# A minibinder for an OmpA-like domain, edit by edit

The target is an OmpA-like domain-containing protein from unclassified Acidobacteriota, and the sequence here may be just one domain of it. Its binding site is mostly helical, with exposed isoleucines and leucines set among charged side chains.

Target sequence: MSEGFEMRTRWLAVFVLPLCLAASLQAQQSSSEQEALKRARILRIIGITRGIDSTLKDLGAKVTETEIRIDLAADVLFDFDKADLRPDALPALQKVGEVLKSYPNAPLLIEGHTDSVGNDQYNQQLSERRAASVQRALAALGATNPMTTRGWGETKPFAPNTKPDGSDNPEGRQKNRRVEIVVRKG

Starting binder sequence: MSEKELEEVEKYIKEKGKEVAEENPEKQGIFDLESNALPELAKVFSPEDLVIVFDKIKEIILNGKDKTKDEIRDEIENFLLNFQEEVDKKQ

This is the structural model for those sequences.
């Protein structure tokens, strides 16, 4: 009588123990999977933030509280007197595209600049078309940012076009031939 | 997390970013990159925990005025991983 009752109770306890153990293991497995997913997200954030900081350094970007400024040399982006992008422009524009993934809603201002050589009106139009080419390329690379373009021609030099004695300054002119990309953080 | 809770966290983070920019402008960009990861961080952390996260990021940067950017990033990354584990154990 007592042995049969103990065996039935032991069978019930054995059956209840596997059910309780299975429920506990399922809860641990689910919690462990959620923990692993959260850790994978943090590791992706870590990789992305390090990658973008390295890319900003490679681009020579200037970062302030309100903006990121990226200067791209026109000689890398365009052939002489052209506004169509060279194939060699792609690596630099891809790096800008990578940065923009971390700033997807930031407005962009894309500004074209020339050196002082040539007609002012021609340089104005060239700088405008060059900024527009960069805008289209960034959009083609997947940037969804609001974008505004502007050309300045030769009127906003980064460096002197001539030396103090009035002679030519080819290094200054090269620095002036650029497209500036301004990412407005907020 | 609700849109309103996210907006409140964003306002808090912007305030802390200004404090970082004033006291350690050379490292301000580190804070910005973490701030811009907020949508992904919000999938891991509650609003209350996000406040703790960004307070700690600010503290690490401000205590690290003599540290390199890499040293500061290592500290932030270690904190994020350890804090996520700590929060999960409380649940």
């Amino acid at each position: 009588m007592s042995e049969g009752f103990e065996m039935r109770t032991r069978w019930l306890a054995v059956f209840v123990l596997p059910l309780c153990l299975a429920a506990s293991l399922q809860a641990q497995q689910s919690s462990s999977e959620q923990e692993a997913l959260k850790r994978a997200r943090i590791l992706r954030i870590i990789g992305i933030t390090r990658g973008i900081d390295s890319t900003l350094k490679d681009l020579g970007a200037k970062v302030t509280e309100t903006e990121i400024r990226i200067d791209l040399a026109a000689d890398v982006l365009f052939d002489f007197d052209k506004a169509d992008l060279r194939p060699d422009a792609l690596p630099a524009l891809q790096k800008v595209g990578e940065v923009l993934k971390s700033y997807p809603n930031a407005p962009l201002l894309i500004e074209g600049h020339t050196d002082s050589v040539g007609n002012d009106q021609y340089n104005q139009q060239l700088s405008e078309r060059r900024a527009a080419s960069v805008q289209r390329a960034l959009a083609a690379l997947g940037a969804t940012n609001p974008m505004t373009t502007r050309g300045w021609g030769e009127t906003k030099p980064f460096a002197p076009n001539t030396k103090p004695d009035g002679s030519d300054n080819p290094e200054g002119r090269q620095k002036n031939r650029r497209v500036e990309i301004v990412v407005r953080k907020g | 997390m609700s849109e309103k809770e996210l907006e409140e966290v964003e306002k808090y983070i912007k305030e802390k970013g200004k404090e970082v920019a004033e006291e350690n402008p050379e490292k301000q960009g580190i804070f910005d990159l973490e701030s811009n990861a907020l949508p992904e961080l919000a999938k891991v952390f509650s609003p209350e925990d996000l406040v703790i996260v960004f307070d700690k990021i600010k503290e690490i940067i401000l205590n690290g005025k003599d540290k390199t950017k890499d040293e500061i990033r290592d500290e932030i990354e270690n904190f994020l991983l350890n804090f996520q584990e700590e929060v999960d154990k409380k649940q």

The 91-residue minibinder meets the site mainly through helices 2 and 4. Each trial edits the running best, initially the starting design, and is compared with it. Plausible as they may seem, all the structures and binding effects here are computed predictions, not measurements.

## Helix 4 and the end of helix 2

Binder R73, in helix 4, lies against target R50 and forms a salt bridge with target D53. Is R73Y predicted to give a stronger binder, a weaker binder or no change?

A stronger binder is predicted, and R73Y is carried forward. The tyrosine contacts target I46, T49, R50 and D53, hydrogen bonding to the aspartate. Its ring probably covers this partly nonpolar patch better, without placing a positive charge beside the target's arginine.

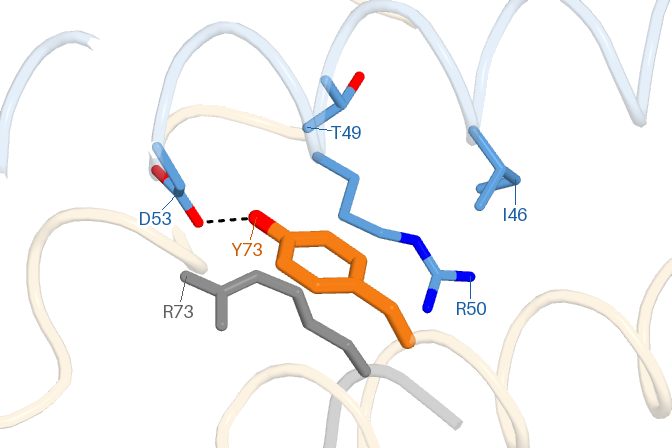
R73Y beside target I46, T49, R50 and D53, with the old side chain gray, the new one orange and target residues blue. These views use one predicted model apiece and draw its polar contacts as dashes; the description keeps to bonds found in a majority of the models.

Y73F removes the hydroxyl with which binder Y73 hydrogen bonds to target D53. What happens to predicted affinity?

It holds steady, and tyrosine stays. Phenylalanine still meets target T49, R50 and D53, though no longer I46. This suggests that the aromatic ring matters more than the hydrogen bond.

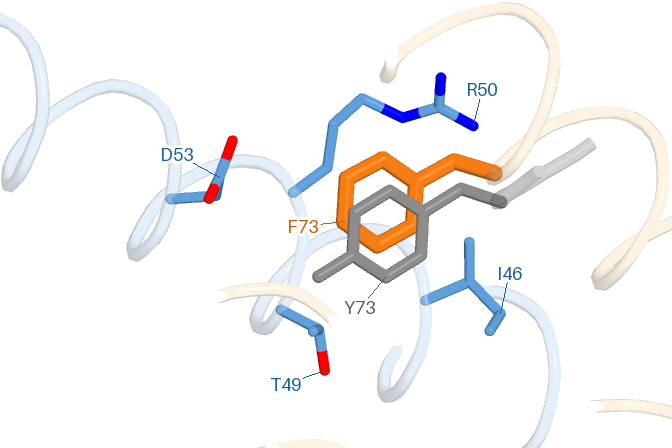
Y73F with target I46, T49, R50 and D53.

Binder D70, in helix 4, forms a salt bridge with target R50. Is it true or false that D70P would outperform the running best in modelled binding?

False: it is predicted to underperform badly, and is dropped. The variant cannot be placed reliably on the target. Proline removes the charge and lacks the backbone NH used in helical hydrogen bonding, so both changes may contribute.

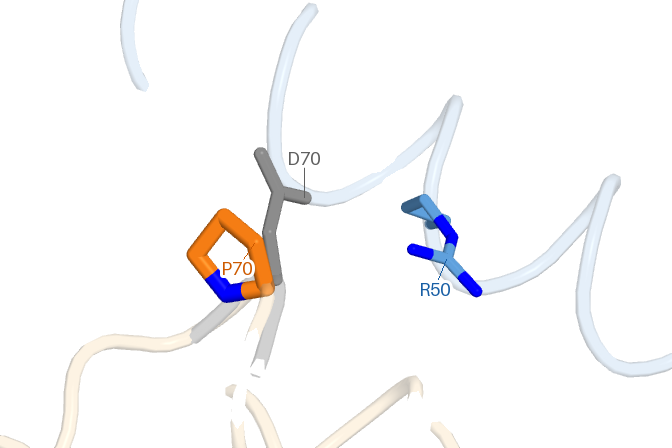
D70P laid onto the earlier design's pose, near target R50.

Binder V44, at the end of helix 2, rests against target K38 and R41. Is V44I expected to be deleterious to binding?

No, it is predicted to be neutral, and valine stays. Isoleucine keeps those neighbours and also reaches target I42, but the extra carbon apparently adds little.

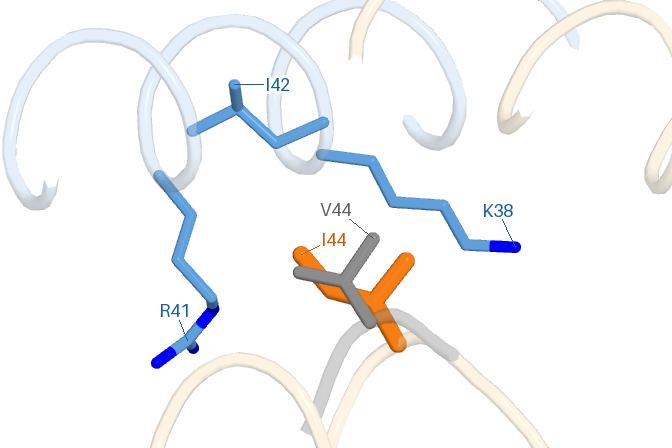
V44I with target K38, R41 and I42.

Binder I76, in helix 4, only grazes target I46. Does I76F weaken or strengthen the modelled association?

It strengthens the modelled association greatly, and joins R73Y in the running best. The larger ring settles against target I46, probably filling a hydrophobic space that isoleucine leaves open. Contacts also shift elsewhere, with binder L33 now meeting target I52.

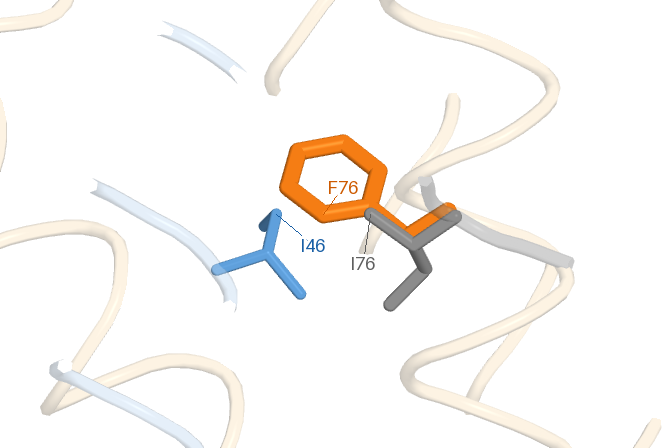
I76F beside target I46.

Binder K43, in helix 2, lies against target R41, which is also positive. Does K43S hurt predicted binding?

No, predicted binding is essentially unchanged, and lysine stays. Serine hardly reaches target R41, and binder E40 loses its salt bridge to that arginine. Relief from repulsion may be offset by the lost contacts.

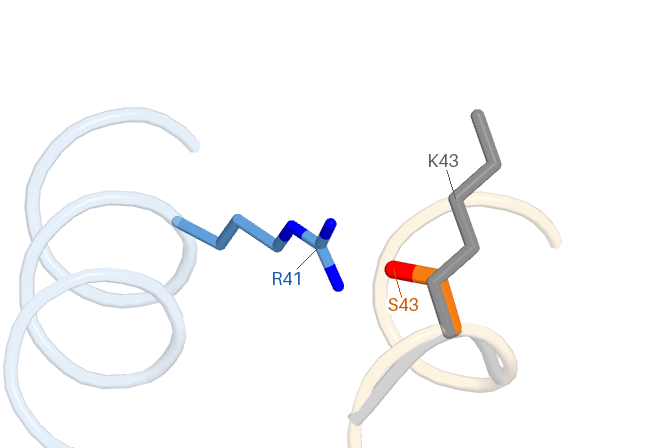
K43S beside target R41.

## The central target helix, from I42 to D53

Binder D74, in helix 4, pairs with the opposite charge of target R50. Where does the prediction put D74P: stronger binder, weaker binder or no change?

It is a far weaker binder in the prediction, with no dependable bound arrangement, and is set aside. As at binder position 70, proline probably disturbs the helix while also removing a salt bridge.

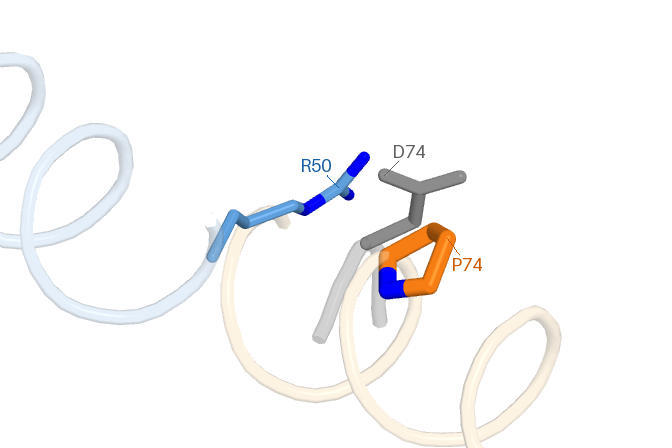
D74P near target R50.

Binder E34, in helix 2, hydrogen bonds to target T49, while binder L80, in helix 4, sits against target I42 and I46. What happens to computed affinity with E34L+L80D?

Computed affinity falls, and neither edit is kept. The new leucine touches target I46 and T49 without the hydrogen bond, and the aspartate leaves the isoleucines, only brushing target R39. A charge facing this hydrophobic patch is a likely cost, but the trial does not separate the edits.

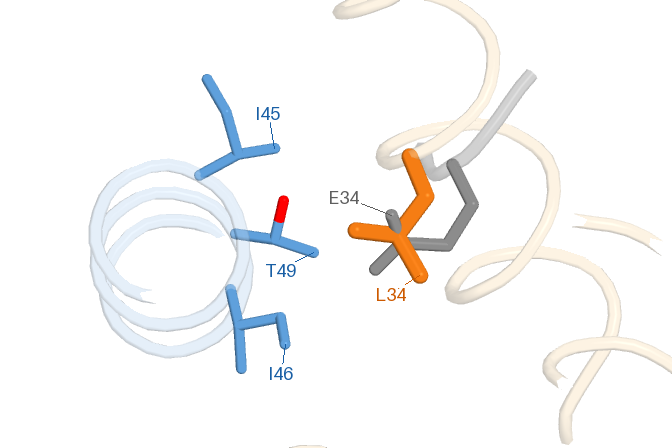
E34L with target I45, I46 and T49.

Binder Y73 spans target I46, T49, R50 and D53. With binder F76 now present, is it true or false that Y73R would beat the running best in predicted binding?

False: it is predicted to fall far short, so tyrosine stays. Arginine regains the salt bridge to target D53 but gives up target I46 and T49, and binder E34 also loses target T49. New salt bridges elsewhere apparently cannot replace the ring's packing.

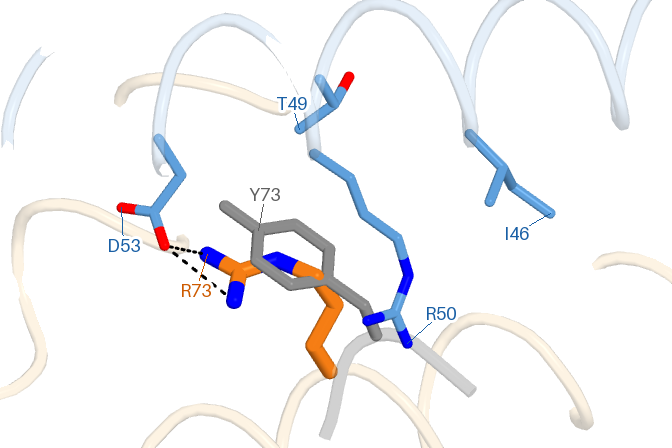
Y73R with target I46, T49, R50 and D53.

Binder F45, in the loop after helix 2, leans on target I42. Is F45P deleterious to modelled binding?

Yes, it is predicted to be severely deleterious, and is dropped. No trustworthy complex emerges to show why. Proline may both remove useful hydrophobic bulk and force the loop into an unsuitable shape.

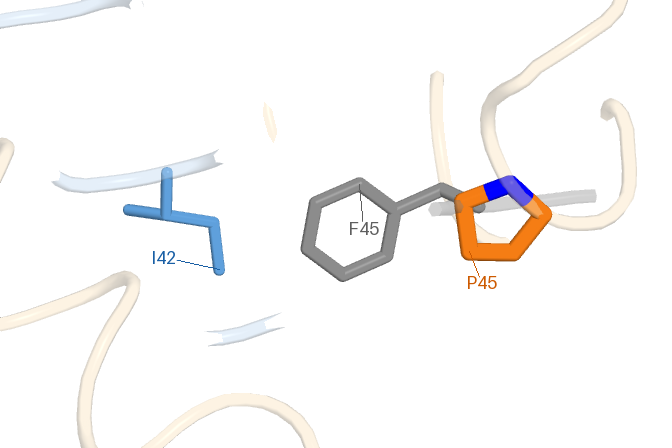
F45P laid onto the earlier design's pose, near target I42.

D70L replaces the binder aspartate that bridges to target R50 with a helix-friendly hydrophobic residue. Does it weaken or strengthen the predicted association?

It weakens the predicted association, and aspartate stays. Leucine touches target R50 but cannot pair with its charge, and binder D32 loses its packing against target Y103. Since leucine suits a helix, the negative charge itself seems useful here.

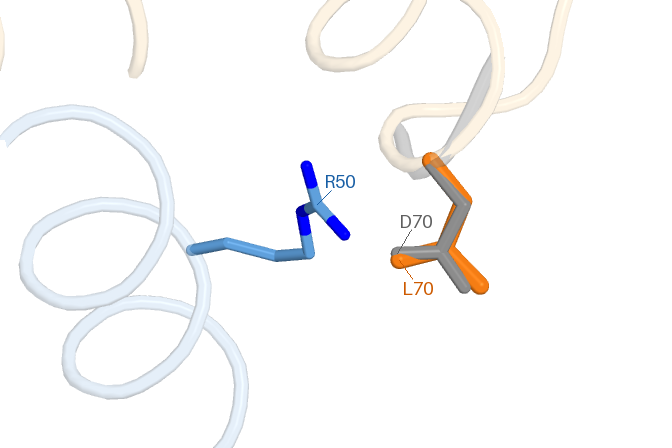
D70L beside target R50.

## Helix 2 and the surface around target T49 and Y103

In helix 2, binder G29 has no steady target contact, while binder D32 hydrogen bonds to target Y103 and forms a salt bridge with target K185. Does G29I+D32E hurt predicted binding?

No, it is predicted to help, and both edits enter the running best. Isoleucine reaches target L56, glutamate keeps the aspartate's interactions, and binder N36 gains a hydrogen bond to target S102. Added hydrophobic contact and a steadier helix are plausible reasons, though neither edit can be credited alone.

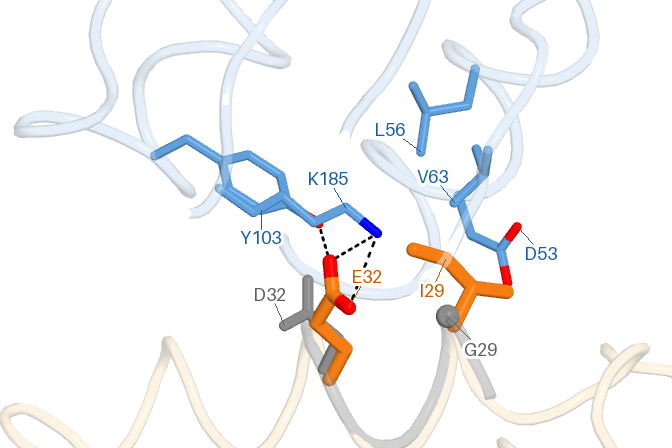
G29I+D32E with target D53, L56, V63, Y103 and K185.

Further along helix 2, binder N36 hydrogen bonds to target S102, including its backbone, and binder A37 lightly touches target I45 and T49. Is N36M+A37K expected to bind more strongly, more weakly or the same?

It is expected to bind far more weakly, and is discarded. Methionine trades the hydrogen bonds for contact with target Y103, while lysine lies against target I45, I48 and T49. The lost hydrogen bonds, a bulky charge on a largely nonpolar surface, or both could be responsible.

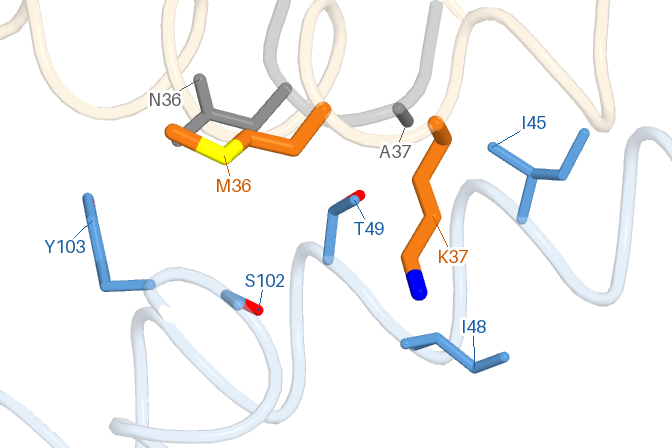
N36M+A37K with target I45, I48, T49, S102 and Y103.

Binder E34 touches target T49 and hydrogen bonds to it. What happens to modelled affinity when E34Q removes its charge?

Modelled affinity holds steady, and glutamate stays. Glutamine preserves both interactions, which suggests that a neutral polar group serves as well as an acid here.

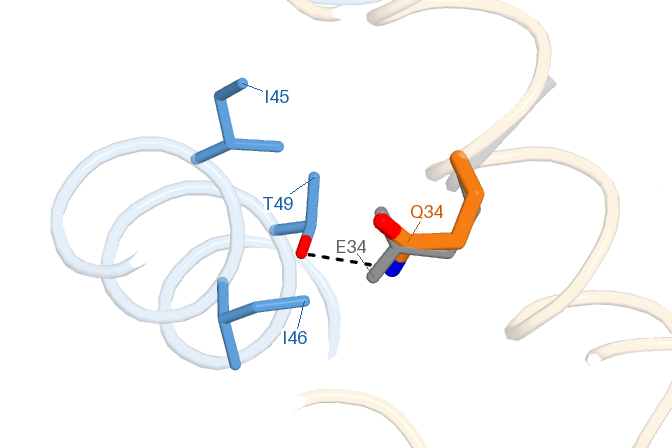
E34Q with target I45, I46 and T49.

Binder L33, in helix 2, nestles among target T49, I52, D53 and Y103. Binder D88, in helix 4, bridges to target K38 near the like charge of target E35. Is it true or false that L33K+D88Q would outperform the running best in computed binding?

False: computed binding is far poorer, and the pair is dropped. The variant's placement is too uncertain to give contacts. Putting a charge in the leucine's enclosed position could be costly, as could losing the aspartate's salt bridge, and the two effects cannot be separated.

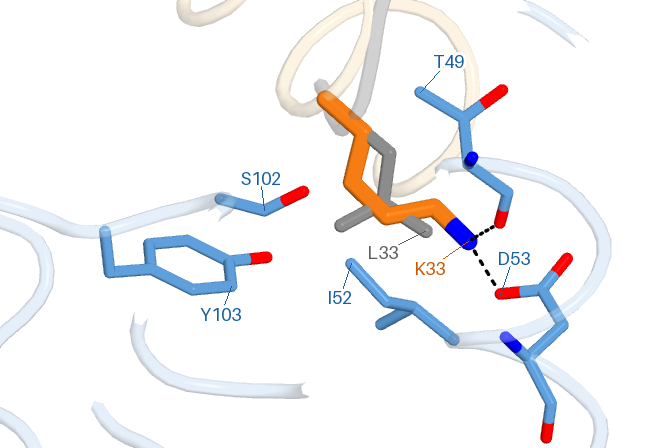
L33K with target T49, I52, D53, S102 and Y103.

## The charged flanks at target R41, R50 and D53

Binder V44 now contacts target K38, R41 and I42, and binder Y73 still covers target I46, T49, R50 and D53. Is V44A+Y73R predicted to be deleterious to binding?

Yes, the predicted loss is large, and neither edit is kept. Alanine only skims target R41. Arginine bridges to target D53 but sits near the like charge of target R50, and binder F76 loses target I46. The earlier result for Y73R alone suggests it could account for the drop, leaving the effect of V44A unknown.

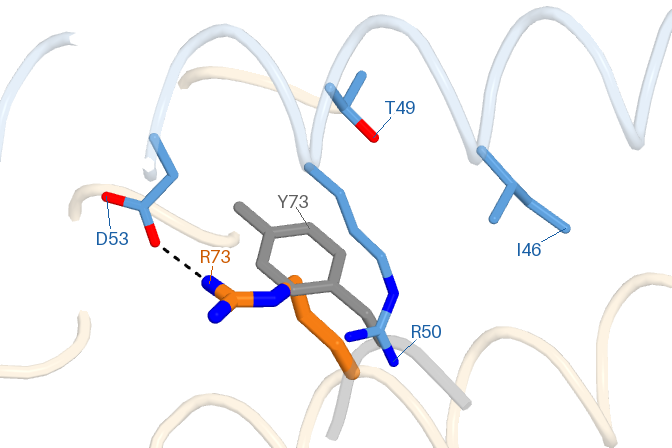
Y73R beside target I46, T49, R50 and D53.

In the running best, binder D70 now makes only marginal contact with target R50. Does D70E weaken or strengthen the computed association?

It does neither in the prediction, and aspartate stays. The longer glutamate lies against target R50 and forms a salt bridge with it. Either acid seems adequate, and the contacts do not explain why the closer pairing brings no gain.

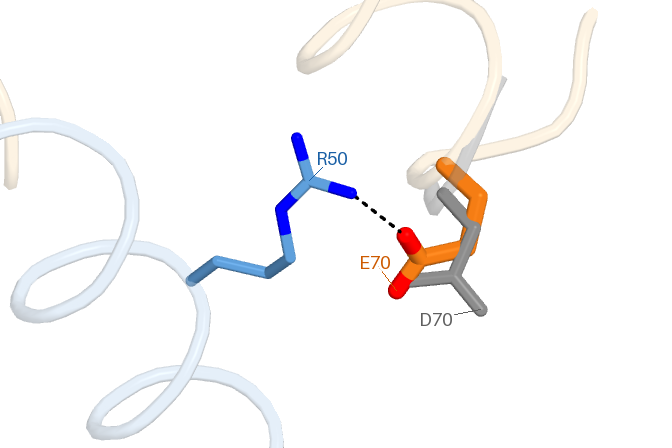
D70E beside target R50.

Binder K69, in helix 4, forms a salt bridge with target D53. Does K69Y hurt modelled binding?

No, modelled binding is essentially unchanged, and lysine stays. Tyrosine rests against target D53 and K57, so broader contact may make up for the lost charge pair.

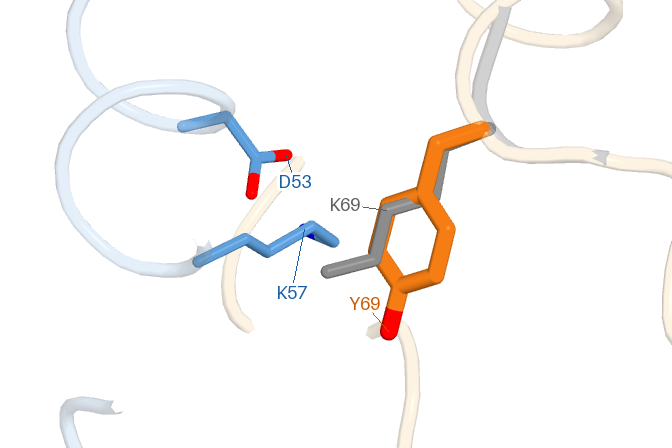
K69Y with target D53 and K57.

## The interface as a whole

The best design in the series carries G29I+D32E+R73Y+I76F. It is predicted to bind far better than the start, and its interface is modelled with confidence.

Final binder sequence: MSEKELEEVEKYIKEKGKEVAEENPEKQIIFELESNALPELAKVFSPEDLVIVFDKIKEIILNGKDKTKDEIYDEFENFLLNFQEEVDKKQ

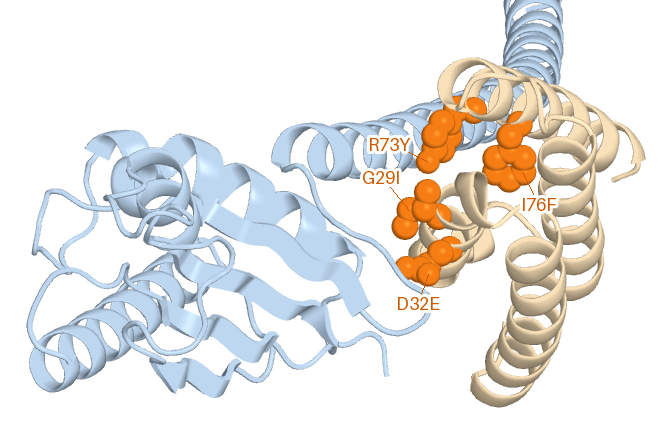
The whole final complex, with the target pale blue, the binder pale orange and side chains that differ from the start as orange spheres.

The predictions favor aromatic side chains at binder positions 73 and 76: tyrosine or phenylalanine over target T49, R50 and D53, and phenylalanine against target I46. Binder L33, F45 and L80 extend the hydrophobic face and appear worth keeping, though that evidence comes from paired edits or proline. Isoleucine at binder position 29, facing target L56, is favored together with glutamate at 32, facing target Y103 and K185.

Around this core, the favored designs keep acids at binder positions 70 and 74 near target R50, and hydrogen-bonding side chains at 34 and 36 for target T49 and S102. Binder positions 43, 44 and 69 tolerate serine, isoleucine and tyrosine respectively, with no predicted gain.

The predictions argue against proline at binder positions 45, 70 and 74, leucine at 70 and arginine at 73. More tentatively, they argue against charges at binder positions 33, 37 and 80, where nonpolar side chains meet the target's isoleucines.